# Tuning a nanobody against the BTB domain of human BTBD18

The starting design is a 118-residue nanobody whose three CDR loops all rest against its target, the BTB domain of human BTB/POZ domain-containing protein 18. Nothing here is measured in a lab: every structure is a prediction, and every effect is judged from how the modelled interface is rated.

Target sequence: CDVLLQAEGEAVPAHCCILSACSPFFTERLERERPAQGGKVVLELGGLKISTLRKLVDFLYTSEMEVSQ

Starting nanobody: QVQLVETGGGLVQAGGSLRLSCATSGFTDDYDYDGWYRQAPGKERELVASIILGSFLEYADSVKGRFTISRDNAKNTISLEMNSLKPDDTAVYYCNIMDLDPGAKENWGQGTQVTVSS

Predicted complex (target, then binder):
């Protein structure tokens, strides 16, 4: 995993390729937040509950798997 | 200035239907989160339904199958269609919009009262 999505001080690991494939929101935010020295991208999603973030990530990965099949 | 105006509340018998609308103004066309919340007397405000990134829909378990959230970008409105209403749905309903940026501000309306009689 090369991205950490954060909400309420907790993190959910993810992959840039999956997030970018699912939404232009992530495409833009991941490019802007990419650290100059490399390493994982940390993306704070203000306003979300951690439980909602986990469900959102599950939704995005399920959608990408359906497209891949 | 962002402003949100909820309409469509009222008194309805159990089993009935209402459609709530939230007119939005004073903000850009791009926002990441649209939500409806409710607060009954003596209780904390709770999520009823939300749209995240335009495609992920989340509903409270107590309203799944009965309520539908939607957004009409052409009219700048967020709607909540409520069917099969129960007395436990009695509350003030509020709409909310926000961006998912760090430090984003929530925007809340004044609320609309929904009362469901048995």
């Amino acid at each position: 995993c090369d991205v950490l999505l954060q909400a309420e001080g907790e993190a959910v690991p993810a992959h840039c390729c999956i997030l970018s494939a699912c939404s232009p929101f992530f495409t833009e935010r991941l490019e802007r937040e990419r650290p100059a020295q490399g390493g994982k991208v940390v993306l704070e999603l203000g306003g979300l509950k951690i439980s909602t973030l986990r469900k959102l990530v599950d939704f995005l990965y399920t959608s990408e798997m359906e497209v891949s099949q | 200035q962002v402003q949100l105006v909820e309409t469509g509340g009222g008194l309805v018998q159990a089993g009935g239907s209402l459609r709530l609308s939230c007119a939005t103004s004073g903000f850009t066309d791009d926002y990441d989160y649209d939500g409806w919340y409710r607060q009954a007397p003596g209780k904390e405000r709770e999520l009823v339904a939300s749209i995240i990134l335009g495609s992920f829909l989340e509903y409270a378990d107590s309203v799944k199958g009965r309520f539908t959230i939607s957004r009409d970008n052409a009219k700048n409105t967020i709607s909540l269609e409520m069917n099969s209403l129960k007395p436990d749905d009695t509350a003030v309903y509020y709409c909310n919009i926000m961006d998912l940026d760090p430090g984003a501000k929530e925007n809340w309306g004044q609320g609309t009262q929904v009362t469901v009689s048995s």

Residues are numbered sequentially along each chain, not by an antibody scheme.

CDR2 lies against the target's helices. Its Ile52 touches target Leu56, Leu53 meets Phe25 and Phe26, Phe56 covers Lys55, Leu56 and Phe59, and Glu58 makes polar bonds with Thr52 and Lys55. From CDR1, Asp32 reaches target Phe25 and Tyr33 leans on Leu48.

CDR3 follows a target loop and the strand beside it, with Met98 against Gly47, Leu100 against Gly46 and Leu48, and Pro102 against Glu44. The nanobody's Asp101 adds a salt bridge to helical Arg29.

Each mutant is built on the best design so far, called the template, and compared with it.

## F56V

F56V decreases predicted affinity. In the template, this CDR2 phenylalanine spreads its ring over target Lys55, Leu56 and Phe59. With valine, the model cannot place the nanobody reliably, so there are no new contacts to inspect. Valine is hydrophobic too, but probably too short to cover the same surface.

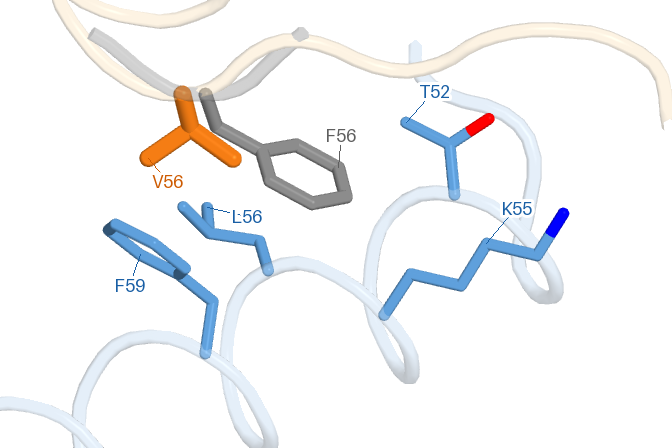
F56V near target Thr52, Lys55, Leu56 and Phe59, with the old side chain in gray, the new one in orange and target residues in blue. Only one of the repeated predictions is pictured each time, with dashes for its possible hydrogen bonds; a bond that most other predictions lack is treated as absent in the text.

## E58W

E58W is expected to reduce affinity sharply. Glu58 in CDR2 rests against target Thr52, hydrogen-bonds to it and forms a salt bridge with Lys55. The mutant has no dependable binding mode, plausibly because tryptophan puts a bulky, neutral ring where a carboxylate served both partners.

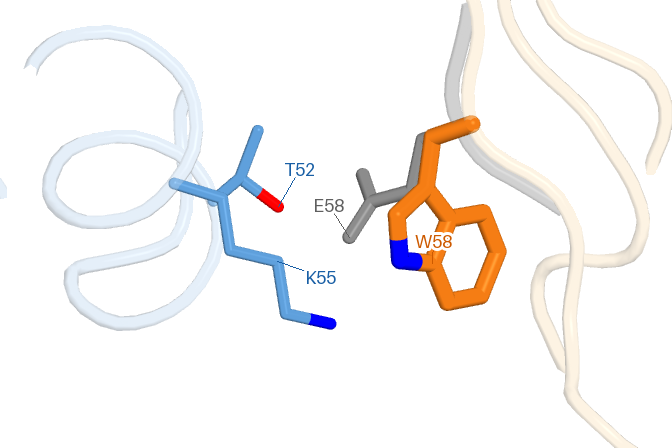
E58W laid onto the template's pose, with target Thr52 and Lys55.

## S55L

With S55L, predicted binding is improved. The CDR2 serine only grazes target Phe59, whereas leucine brushes Cys22, Ser23, Phe59 and Leu60. These contacts are all light, but a longer nonpolar side chain likely suits this mostly hydrophobic patch better than a small hydroxyl does. The S55L mutant becomes the template.

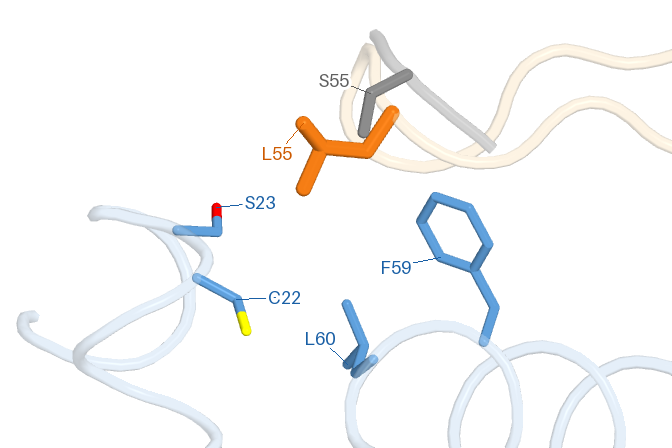
S55L with target Cys22, Ser23, Phe59 and Leu60.

## L53Y

Predicted affinity falls steeply with L53Y. Leu53 in CDR2 nestles against the target's helical Phe25 and Phe26, and the tyrosine version yields no trustworthy complex. Although aromatic rings often pair well, tyrosine may be too long and rigid for a space that leucine fits.

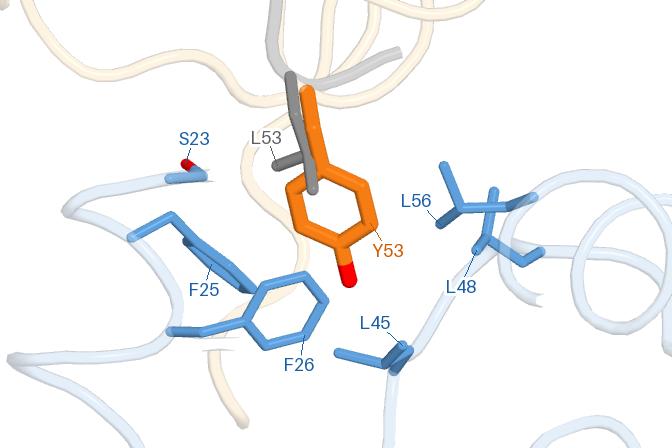
L53Y laid onto the template's pose, with target Ser23, Phe25, Phe26, Leu45, Leu48 and Leu56.

## E58Y

E58Y greatly reduces predicted binding. The glutamate's hydrogen bond to target Thr52 and salt bridge to Lys55 give way to an uncertain docking. Tyrosine can hydrogen-bond, but like tryptophan it is large and uncharged, so either its bulk or the missing charge could be responsible.

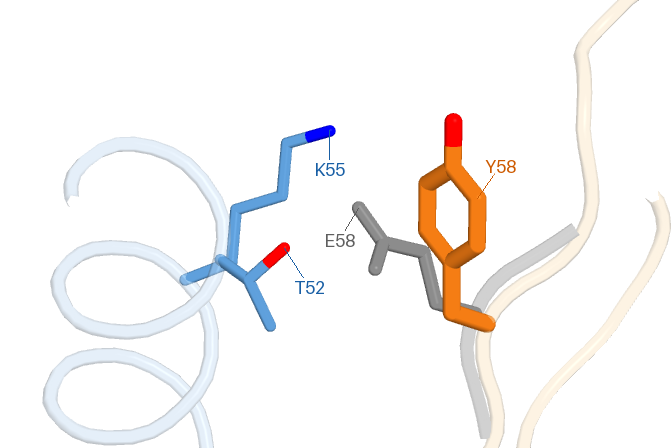
E58Y laid onto the template's pose, with target Thr52 and Lys55.

## F56W

F56W brings a large decrease in predicted affinity. Phenylalanine lies across target Lys55, Leu56 and Phe59, while tryptophan leaves the nanobody's position unresolved. With both a smaller and a larger hydrophobic residue faring worse, this site seems to select for shape as well as nonpolar character.

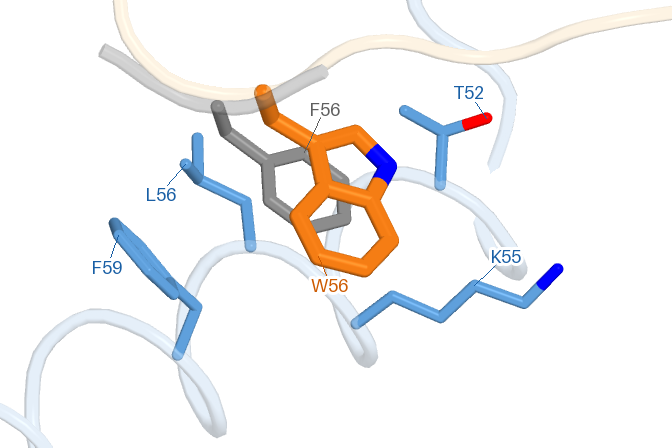
F56W with target Thr52, Lys55, Leu56 and Phe59.

## L53V

L53V is expected to reduce affinity. Valine keeps leucine's contact with target Phe25 but no longer reaches Phe26, and the nanobody's neighbouring Ile52 loses touch with target Leu56. The shorter side chain appears to underfill the site and loosen the packing around it.

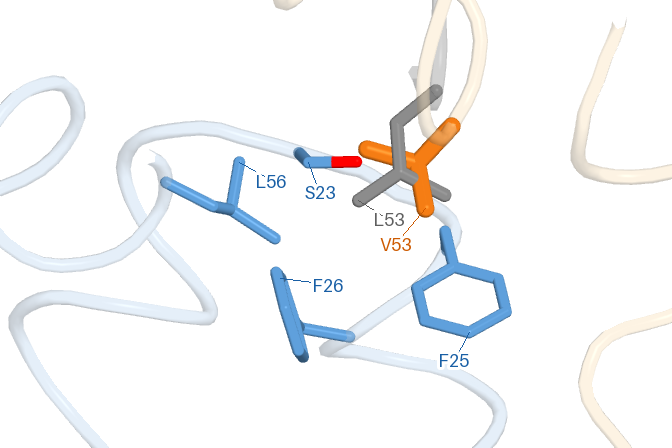
L53V with target Ser23, Phe25, Phe26 and Leu56.

## Y33W

For Y33W, predicted binding is much reduced. Tyr33 in CDR1 leans on Leu48 in the target's loop, and the model finds no convincing arrangement with tryptophan. The wider ring may not fit, or the hydroxyl may matter in a way the contacts do not reveal.

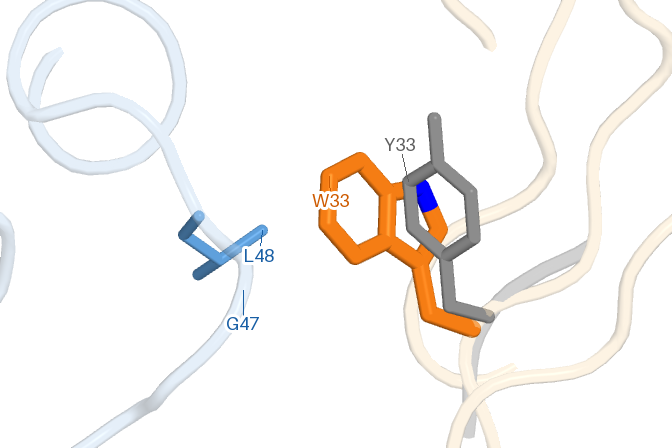
Y33W with target Gly47 and Leu48.

## E58Q

E58Q strongly decreases predicted affinity. The template's bonds to target Thr52 and Lys55 again give way to an unreliable pose. Glutamine is nearly the size of glutamate and can still hydrogen-bond, but it cannot form a salt bridge. That points to the negative charge, which all three replacements lack, as the important feature.

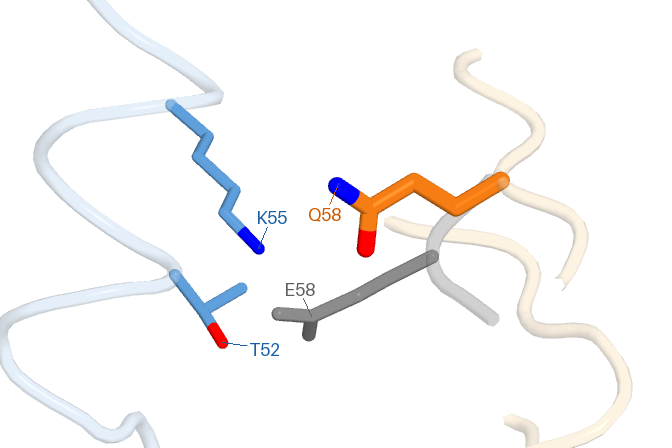
E58Q with target Thr52 and Lys55.

## F56S

A steep drop in predicted affinity follows F56S. Serine still touches target Phe59 but gives up Lys55 and Leu56. The nanobody's Leu55 settles more closely against target Cys22, which apparently does little to make up for the lost ring.

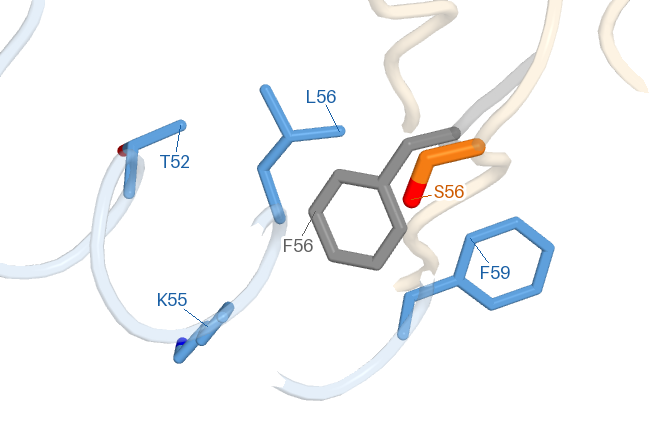
F56S with target Thr52, Lys55, Leu56 and Phe59.

## L100K

L100K is expected to reduce affinity severely. In the current template, this CDR3 leucine sits among target Phe25, Leu45 and Leu48, and its backbone hydrogen-bonds to that of Gly46. No credible pose emerges with lysine, probably because burying a charge among these nonpolar side chains is costly.

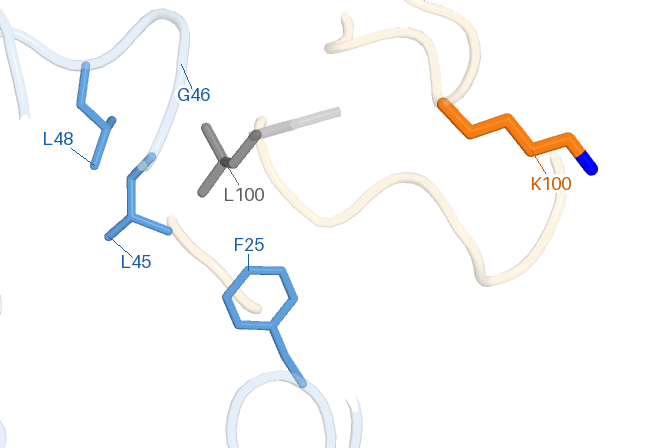
L100K laid onto the template's pose, with target Phe25, Leu45, Gly46 and Leu48.

## F56V with Leu55 in place

On the S55L template, F56V again decreases predicted affinity. This time the complex can be read: valine holds target Leu56 and Phe59 but loses Lys55. Nearby, the nanobody's Ile52 gains contact with target Thr52, Leu53 with Leu56, and Leu55 more firmly with Phe59, while its Tyr33 parts from target Leu48. CDR2 seems to resettle around the smaller residue without recovering what phenylalanine provides.

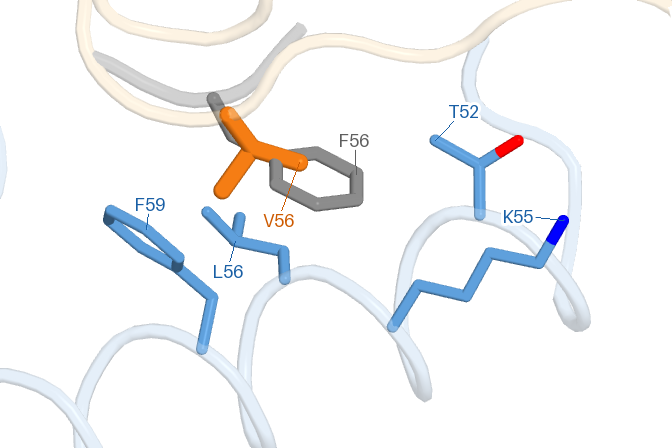
F56V with target Thr52, Lys55, Leu56 and Phe59.

## L100T

Predicted binding is greatly reduced by L100T. Leucine's contacts with target Phe25, Leu45, Gly46 and Leu48 are replaced by a placement too uncertain to interpret. Threonine could in principle make the same backbone hydrogen bond, as could lysine, so the shared problem is likely the loss of leucine's hydrophobic fit.

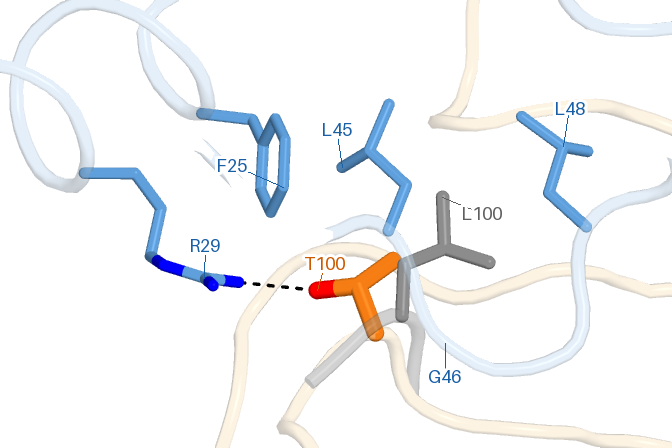
L100T with target Phe25, Arg29, Leu45, Gly46 and Leu48.

## M98R

M98R is expected to enhance affinity. Methionine in CDR3 simply rests against target Gly47. Arginine keeps that contact and adds a hydrogen bond to the glycine's backbone. Glycine leaves the main chain accessible, so a long side chain tipped with hydrogen-bond donors plausibly suits it well. The template now carries S55L/M98R.

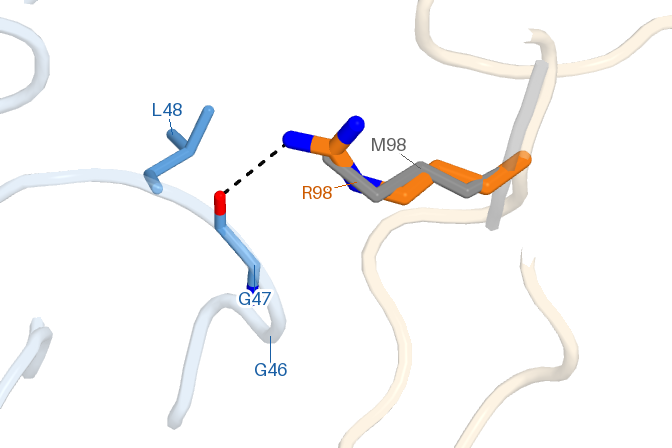
M98R with target Gly46, Gly47 and Leu48.

## L53E

With L53E, predicted affinity decreases sharply. Leucine's partners are the rings of target Phe25 and Phe26, and the glutamate mutant cannot be docked with any certainty. A carboxylate there would probably shed water without finding a compensating charge.

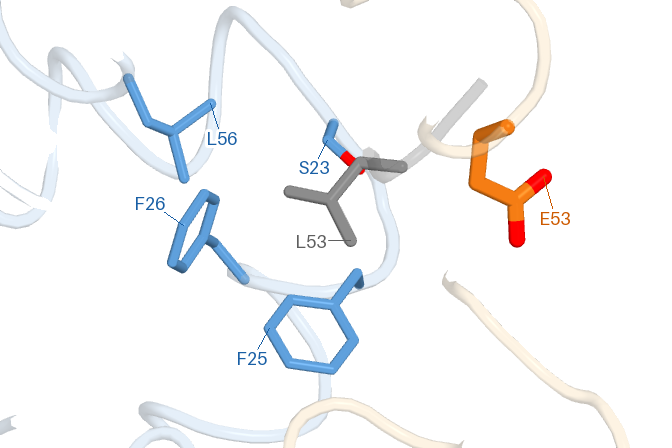
L53E laid onto the template's pose, with target Ser23, Phe25, Phe26 and Leu56.

## D34H

D34H increases predicted affinity. Neither aspartate nor histidine at this CDR1 position makes a consistent contact with the target, so the contacts do not explain the gain. An indirect effect on loop shape or local charge is possible. The change is kept, making the template D34H/S55L/M98R.

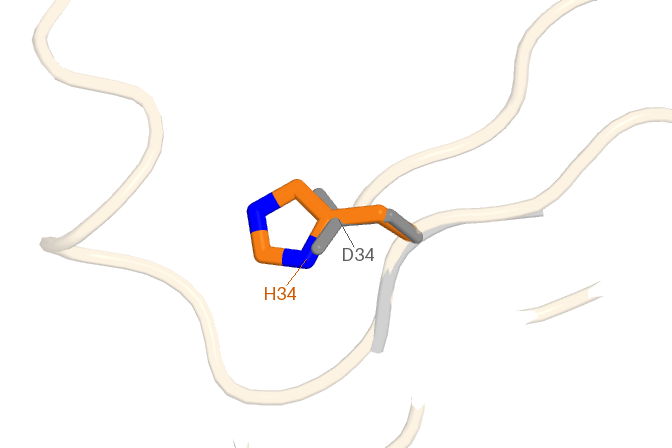
D34H, with no target residue close enough to be drawn.

## L55Y

L55Y reduces predicted binding. Where leucine lightly touches target Cys22, Ser23, Phe59 and Leu60, tyrosine presses against Phe59 and Leu60 and hydrogen-bonds to the backbone of Cys22. However, the nanobody's Ile52 loses target Leu56. The larger ring may win its own contacts by shifting the rest of CDR2, a reminder that an extra hydrogen bond need not help overall.

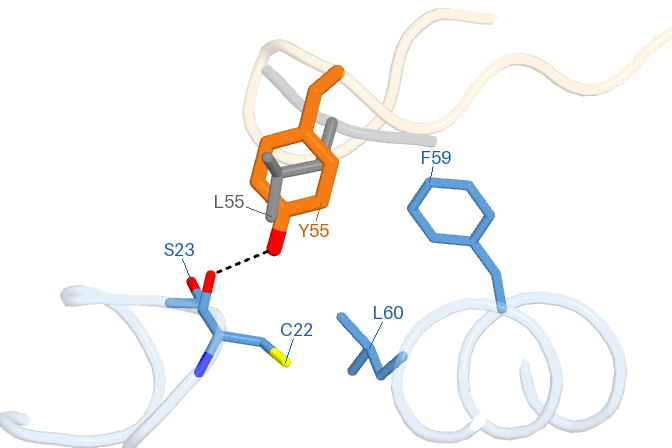
L55Y with target Cys22, Ser23, Phe59 and Leu60.

## L53Y with His34 and Arg98 in place

On the updated template, L53Y is again expected to reduce affinity greatly. A pose is available here, and in it tyrosine leaves target Phe25 and Phe26 for Leu56. The nanobody's Asp32 and Leu100 both lose target Phe25, and its Ile52 loses Leu56. All three CDRs are affected, suggesting that a poor fit at position 53 unseats much of the interface.

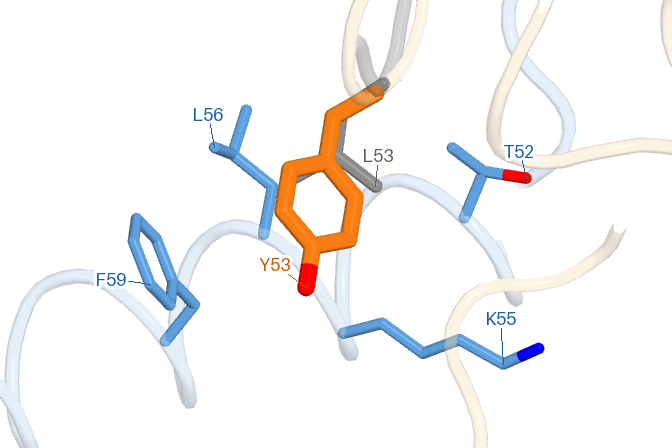
L53Y with the template nanobody laid onto the new pose, showing target Thr52, Lys55, Leu56 and Phe59.

## P102N

Predicted affinity decreases with P102N. The CDR3 proline lies against Glu44 on a target strand, whereas asparagine makes no lasting contact. Proline also restricts the backbone, so its removal may loosen the loop that carries Leu100 and Asp101.

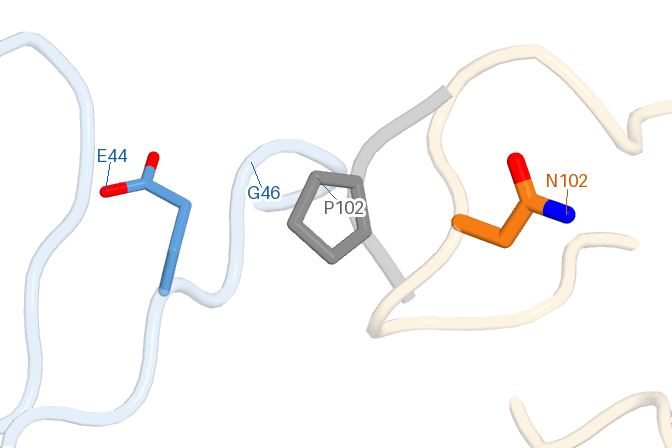
P102N with target Glu44 and Gly46.

## The resulting design: D34H/S55L/M98R

The best design carries D34H/S55L/M98R. Its predicted binding is much improved over the start, and its interface is modelled with confidence.

Final nanobody: QVQLVETGGGLVQAGGSLRLSCATSGFTDDYDYHGWYRQAPGKERELVASIILGLFLEYADSVKGRFTISRDNAKNTISLEMNSLKPDDTAVYYCNIRDLDPGAKENWGQGTQVTVSS

The original contacts persist, and Arg98 adds its hydrogen bond to target Gly47. The nanobody's Leu100 also touches target Phe25, its Asp32 forms a salt bridge with target Arg29, and its Asp101 pairs with both Arg29 and Arg32. The new salt bridges cannot be credited to any one change.

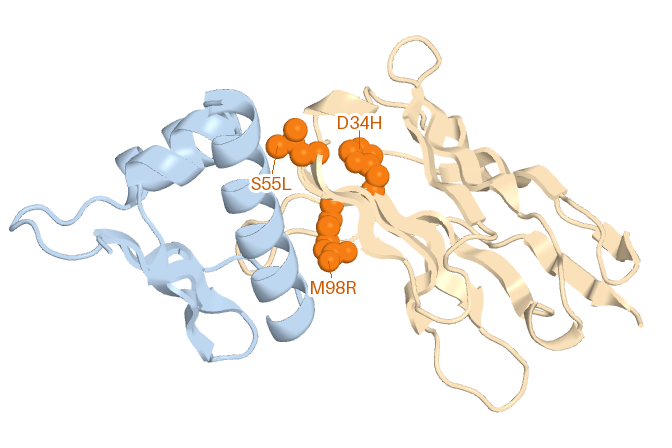
The whole final complex, with the target in pale blue, the nanobody in pale orange and the side chains that differ from the start as orange spheres.

## What this target wants from a binder

The predictions favor closely fitted hydrophobic side chains at the centre: Leu53 against target Phe25 and Phe26, Phe56 across Lys55, Leu56 and Phe59, and Leu100 between Phe25 and Leu48. The binder's Tyr33 is preferred over tryptophan beside target Leu48, and at position 55 leucine fares better than serine or tyrosine.

Around that centre, they favor a negative charge at binder position 58 for target Lys55 and Thr52, arginine at 98 for the backbone of Gly47, and proline at 102 beside Glu44. Histidine at 34 is favored for reasons that remain unclear. The binder's Asp32 and Asp101 complement the target's arginines, though neither is varied here.

The predictions argue against removing the charge at position 58, putting polar or charged residues at 53, 56 or 100, shrinking Leu53 or Phe56, and adding larger rings at 33, 53, 55 or 56.